# Nanobody replacements against a bacterial acylphosphatase

The target is a bacterial acylphosphatase: MAEVAFEVLVTGRVQGVWFRQSTCDQARVEGVLGWVRNLPDGNVAAWLQGEDAAVERLHDWLHSGPPQARVDEVRAQARRPDPDLESFEIRD

The starting nanobody, numbered sequentially like the target and not by an antibody scheme: QLQLVESGGGLVQAGGSMRLSCAASGTYDRYSMGWHRQAPGKQRELVAKIRGATTRYDDSVKGRFTISRDNTKNTVYLQMNSLKVEDTAVYYCAAILNTGEFVTYWGQGTQVTVSS

Here is the predicted structure of the unmutated complex.
Amino acid sequence: MAEVAFEVLVTGRVQGVWFRQSTCDQARVEGVLGWVRNLPDGNVAAWLQGEDAAVERLHDWLHSGPPQARVDEVRAQARRPDPDLESFEIRD
Amino acid sequence: QLQLVESGGGLVQAGGSMRLSCAASGTYDRYSMGWHRQAPGKQRELVAKIRGATTRYDDSVKGRFTISRDNTKNTVYLQMNSLKVEDTAVYYCAAILNTGEFVTYWGQGTQVTVSS
């Protein structure tokens, strides 16, 4: 079974708009593992890992985000899956 | 530099059909292409996406819209049937390219207006 992982950078007005919590909620609905965190520069970083179609759906959602967000760009780099991930977490 | 040019929008009566086209200039290394739409006062949302042989649709358009690709013309199409007033929006072509990382590029958009 193919498992994929992406390290993602989300730019725009994406902090202070419930972005991390909304991403976590969406990841749990999709069954995606990883994490999401705020960066000092105002951007959001995430790790998305799981079944290819589920990760794709979450990646697509990140282009919209929660209602108060303005997402300008989503950049993603493929990574080797981390076999120790068991959940999706909010980090700081 | 990738350029995406949408065409085919306009005014149509509810129940009607319309086909949007998106011509892409540039290289072959497109990971995926698709269509998003944005109604007044709403967020841009995915409508349809094609990656390789796989297609995906928003639930609100399943059975009514079909995404397809003509590689000889480097063009992606959205066939929209059984149009509803709720489909009124600006429709944007989107392409994800792999140039060392995956980045989404957007067209300028084409207006679709469905009248009752």

All structures and binding outcomes here are computed predictions, not measurements.

## Design 1: R56A, G100A and F102I

With R56A, G100A and F102I, the nanobody ranks far lower than the template, meaning the best design so far, here the starting sequence. In the template, binder R56 forms a salt bridge with target D60 and rests against target R57. In CDR3, G100 grazes target Q77, while F102 sits against target F6 and A76 and shares a backbone hydrogen bond with A76. The variant has no reliable predicted complex, and the drop cannot be assigned to any one replacement.

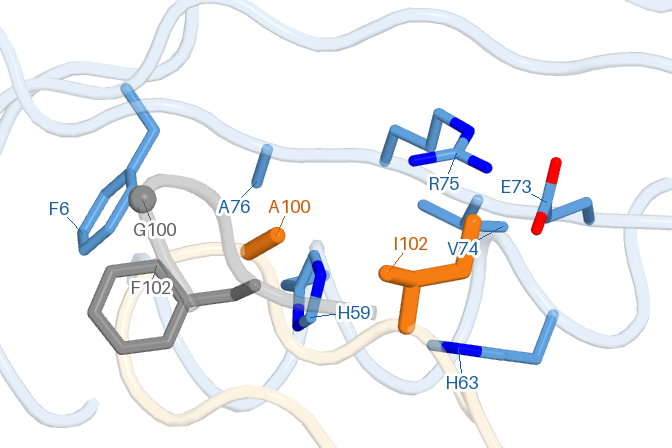
F102I and G100A overlaid on the template's pose near target F6, R75 and A76, with old side chains gray, new ones orange and target residues blue. Dashes in these pictures mark polar contacts in a single prediction; some don't hold up in repeat predictions, and the text doesn't count them.

## Design 2: V103A

V103A alone also ranks far lower. This CDR3 valine lies against E73 and R75 on a target strand, and with alanine the model cannot place the binder with confidence. Even charged side chains have nonpolar stems, and alanine is probably too small to cover them.

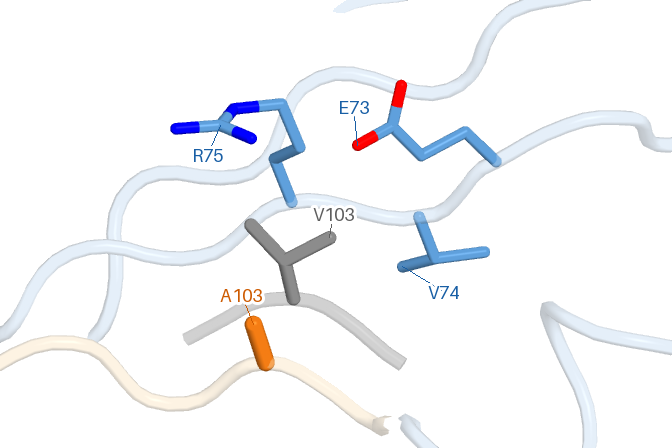
V103A beside target E73, V74 and R75.

## Design 3: R51K, A53D, E101D and F102L

Combining R51K, A53D, E101D and F102L gives a much lower rank. In the template's CDR2, R51 pairs with target D52 and E56, and A53 makes no lasting contact. Binder E101 forms a salt bridge with target R75 and a hydrogen bond with target Q77, next to the hydrophobic contact made by F102. No dependable pose emerges to show which change matters.

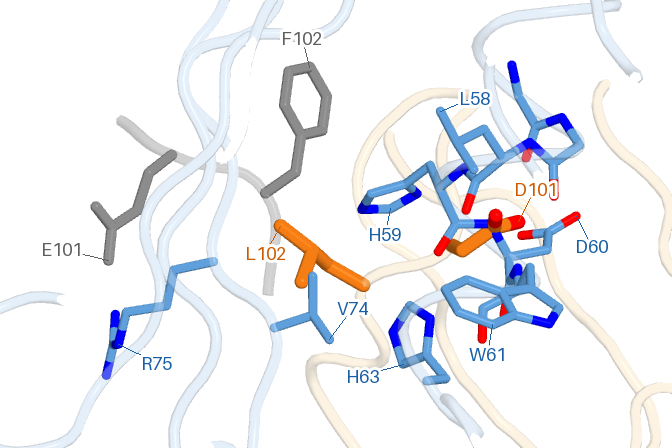
F102L and E101D overlaid on the template's pose, with target H59, H63, V74 and R75 among the residues drawn.

## Design 4: F102L

On its own, F102L ranks far higher and becomes the template. Leucine keeps the contacts with target F6 and A76, including the backbone hydrogen bond, while neighboring binder E101 loses its hydrogen bond to target Q77. These contacts do not explain the gain, though a smaller aliphatic side chain may fit better than a rigid ring. Design 3 contains the same leucine, so a useful replacement can be masked by its companions.

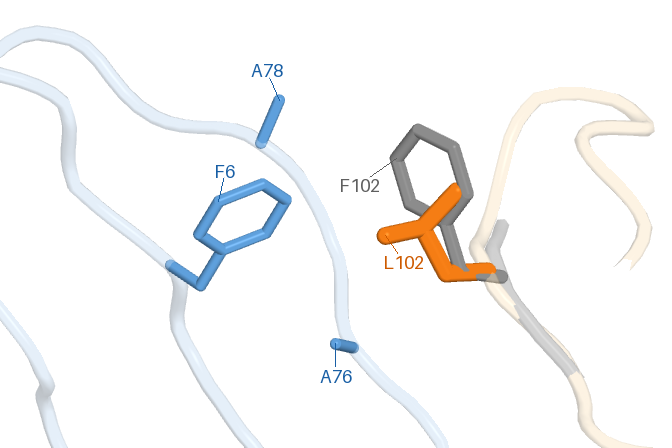
F102L beside target F6, A76 and A78.

## Design 5: R51K

R51K ranks lower than the new template. Lysine keeps the salt bridge to target E56, but no longer packs against that residue or pairs with target D52. The charge is unchanged, so shape is the likely cause: arginine's broad guanidinium group can span neighboring carboxylates more easily than lysine's amine.

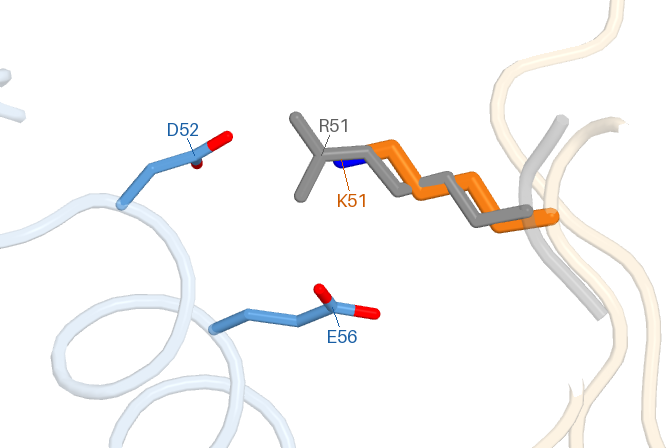
R51K facing target D52 and E56.

## Design 6: E101L

The replacement E101L lowers the rank. Leucine lies against target R75 and Q77, but cannot form glutamate's salt bridge with R75. Nonpolar contact apparently does not make up for the missing charge pair.

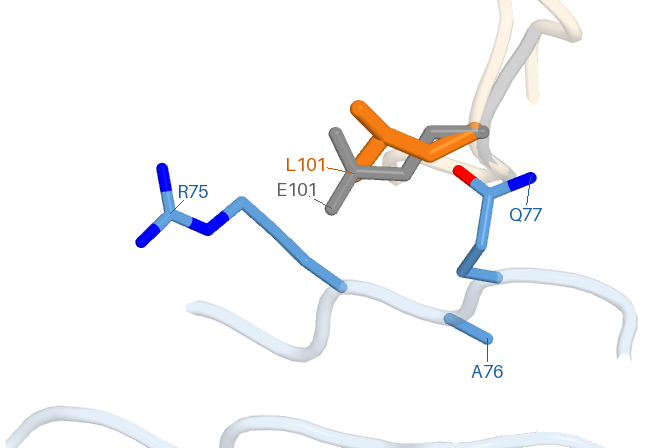
E101L beside target R75, A76 and Q77.

## Design 7: Y31N, E101D, L102K and T104E

Together, Y31N, E101D, L102K and T104E rank far lower. In the template, Y31 of CDR1 only brushes target F6 and D52, while T104 of CDR3 touches and hydrogen-bonds to target H63. The replacements also shorten the acid facing target R75 and put a charge where leucine meets target F6. Burying lysine could be costly, but with several changes and no trustworthy pose, that remains a guess.

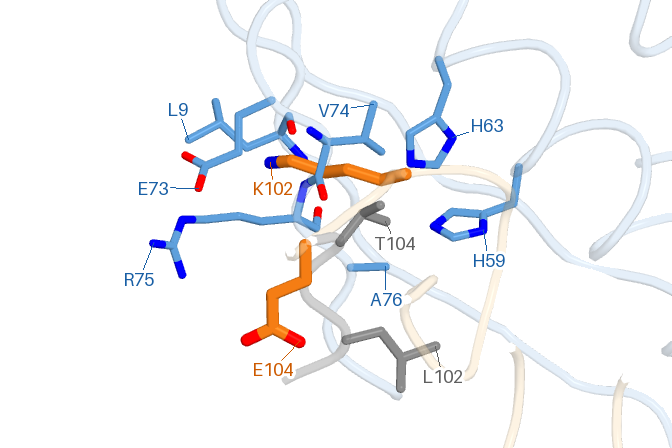
L102K and T104E overlaid on the template's pose near target H59, H63, V74 and A76.

## Design 8: A53G, E101D and V103R

The design with A53G, E101D and V103R ranks higher, and all three pass into the template. Binder G53, like the alanine before it, has no persistent target contact. D101 keeps the salt bridge to target R75 and also touches target Q77. R103 still lies against target R75, although this brings like charges together. Its long stem may supply packing that alanine lacks in design 2, but the source of the gain is not isolated.

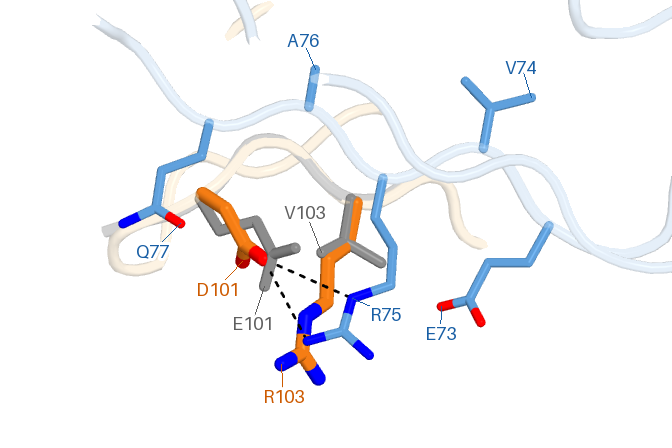
E101D and V103R along the target strand from E73 to Q77.

## Design 9: R30F, G100P, D101E and R103V

Adding R30F and G100P with the reversions D101E and R103V ranks far higher, giving a new template. Where glycine only skims target Q77, P100 makes a backbone hydrogen bond with target A78. Proline has no amide hydrogen, so it must accept this bond through its carbonyl, and its ring may hold CDR3 in a suitable shape.

Binder E101 keeps the R75 salt bridge and lies against target R75 and Q77. V103 covers target E73 and R75 without the charge repulsion, and position 30 in CDR1 has no steady contact before or after. Elsewhere, framework Q43 trades a hydrogen bond to the backbone of target G65 for one to A69, and binder T104 loses its packing against target H63. The credit belongs to the replacements as a group.

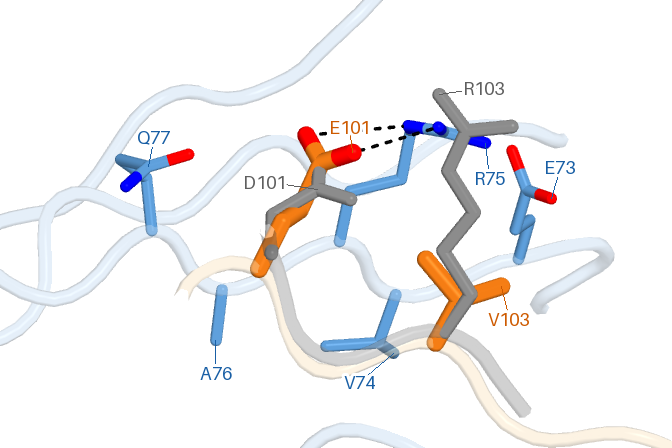
D101E and R103V beside target E73, R75 and Q77.

## Design 10: Y28F, T55I, L97P and V103R

A much lower rank follows from Y28F, T55I, L97P and V103R. Of the replaced residues, only V103 steadily touches the target, at E73 and R75, and the variant cannot be placed reliably. Arginine may be repelled by target R75, or proline may distort CDR3, but neither effect is separated from the other changes.

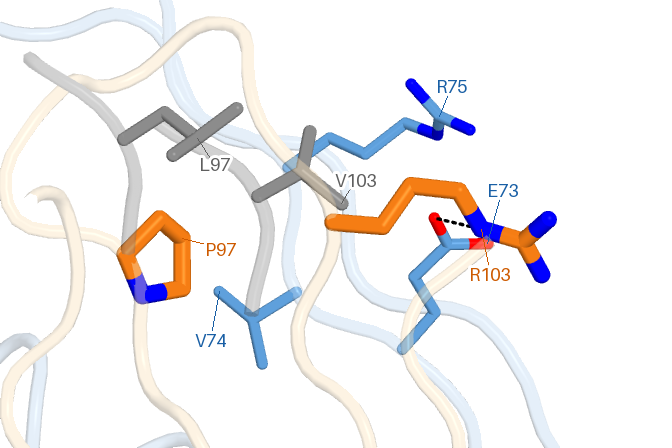
V103R and L97P with target E73, V74 and R75.

## Design 11: R56Q

R56Q ranks lower. Binder R56 forms a salt bridge with D60 on the target helix, whereas the shorter, neutral glutamine hardly reaches target R57 or D60. Binder K49 also loses its packing against target D60, E101 its contact with target Q77, and Q43 its hydrogen bond to target A69. The charge pair may therefore help seat the wider interface.

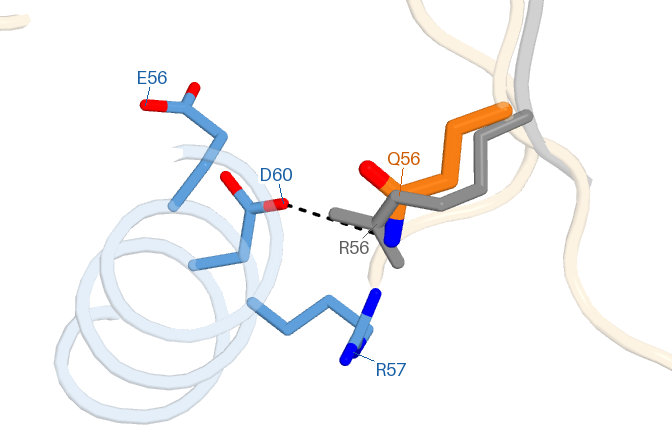
R56Q near target E56, R57 and D60.

## Design 12: T104L

With T104L alone, the design ranks far lower. Threonine hydrogen-bonds to target H63, and the leucine variant yields no convincing complex. Leucine has no hydroxyl and is bulkier, so the lost bond, crowding or both could be responsible.

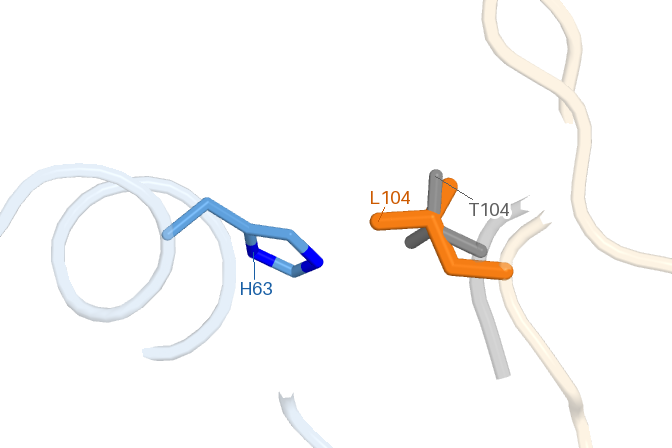
T104L overlaid on the template's pose beside target H63.

## Design 13: I96L, P100L and L102F

The CDR3 replacements I96L, P100L and L102F rank much lower than the template. Either residue at binder position 96 only grazes target H59. L100 lacks proline's backbone bond to target A78, and binder Q43 loses its bond to target A69. F102 touches target F6 and A76 and keeps its backbone bond. The result fits the preference for leucine in design 4 and a role for proline, without separating them.

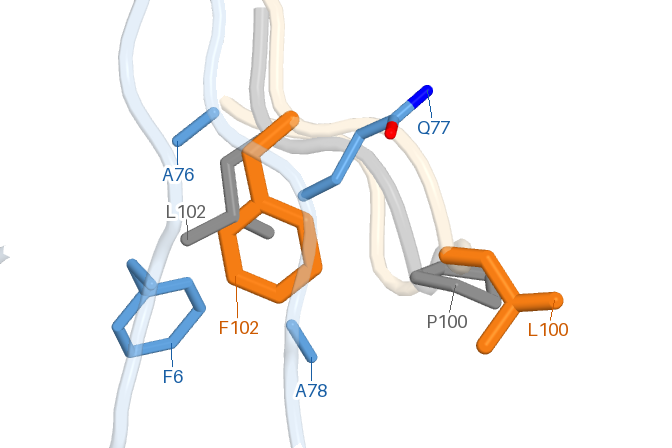
L102F and P100L beside target F6, A76, Q77 and A78.

## Design 14: T54S, L97P and V103R

Introducing T54S, L97P and V103R sends the rank far lower. Binder positions 54 and 97 have no stable contact in either form. R103 gains a salt bridge to target E73 but sits against the positive target R75, and binder T104 regains packing against target H63. Meanwhile, P100 loses its backbone bond to target A78 and E101 leaves target Q77, suggesting that the loop shifts at a cost the new contacts do not repay.

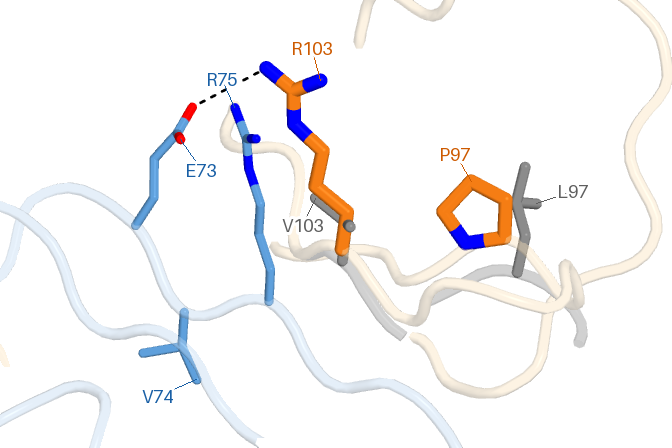
V103R and L97P shown with target E73 through R75.

## Design 15: F30L, T55I and E101D

F30L, T55I and E101D together rank far lower. Only E101 has steady target contacts in the template, with R75 and Q77, and the variant's pose is uncertain. Aspartate keeps the salt bridge in design 8, so the shorter acid is not an obvious full explanation. The other replacements may act through loop shape.

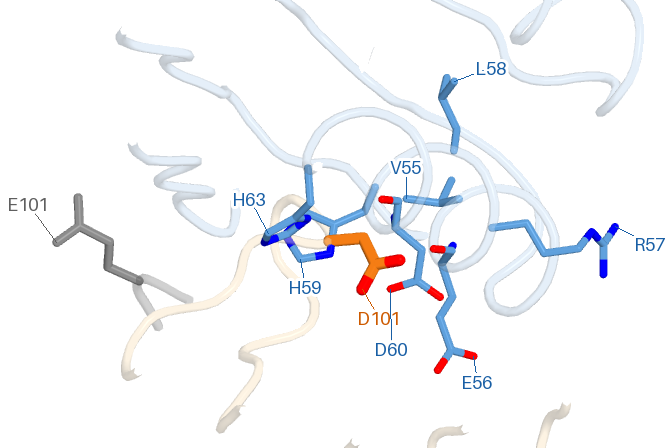
E101D overlaid on the template's pose, with target E56, H59, D60 and H63 among the residues drawn.

## Design 16: F30T, P100E, E101D and V103R

The combination of F30T, P100E, E101D and V103R ranks far lower. Binder position 30 still has no steady contact, and E100 loses the backbone bond to target A78. D101 pairs with target R75 but lacks glutamate's packing, while R103 pairs with target E73 close to the like charge of R75. Added packing of L102 against target A76 and T104 against target H63 does not rescue the design. As in designs 13 and 14, losing the A78 bond accompanies a large drop, although it is never the only change.

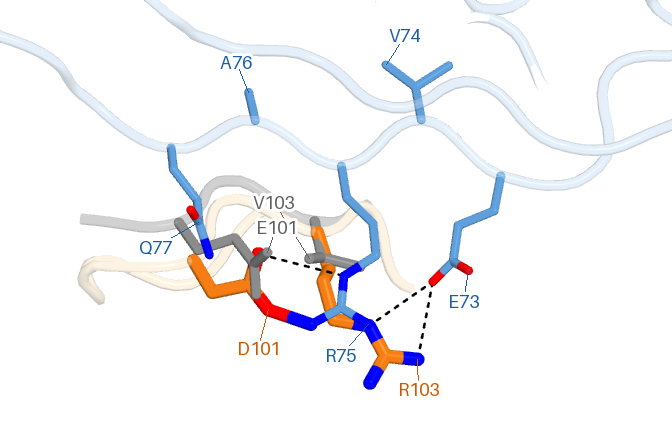
V103R and E101D beside target E73, R75 and Q77.

## The resulting sequence

The best overall is design 9, which carries R30F, A53G, G100P and F102L relative to the start. It ranks far higher than the starting nanobody, and its interface is predicted with confidence.

Its sequence: QLQLVESGGGLVQAGGSMRLSCAASGTYDFYSMGWHRQAPGKQRELVAKIRGGTTRYDDSVKGRFTISRDNTKNTVYLQMNSLKVEDTAVYYCAAILNTPELVTYWGQGTQVTVSS

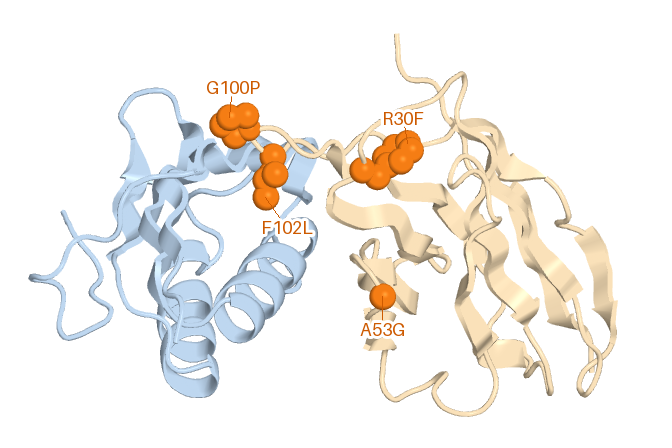
The whole final complex, with the target pale blue, the binder pale orange and the side chains that differ from the start as orange spheres.

## What this target wants from a binder

Against the acidic target helix, the predictions favor long, positive CDR2 side chains: K49 for target E56 and D60, R51 for target D52 and E56, and R56 for target D60. Lysine at binder position 51 and glutamine at 56 each rank lower. Framework Q43 and R44 hydrogen-bond to the target around S64 and the following loop, and L46 rests against target D60, though these positions are not varied.

Along the target strand, the predictions favor a CDR3 that makes backbone bonds to target A76 and A78. Single replacements support an acid at 101 for target R75, leucine over phenylalanine at 102 beside target F6, valine over alanine at 103 across target E73 and R75, and the small, polar threonine at 104 for target H63. Proline at 100, and glutamate over aspartate at 101, have support only from combined changes. F30 and G53 are carried along with no demonstrated role.

The predictions argue against removing the charge pairs, shrinking position 103 or putting a bulky hydrophobic residue at 104. Proline at 97, lysine at 102 and arginine at 103 also deserve caution, though none is tested alone and the arginine appears in one design that ranks higher.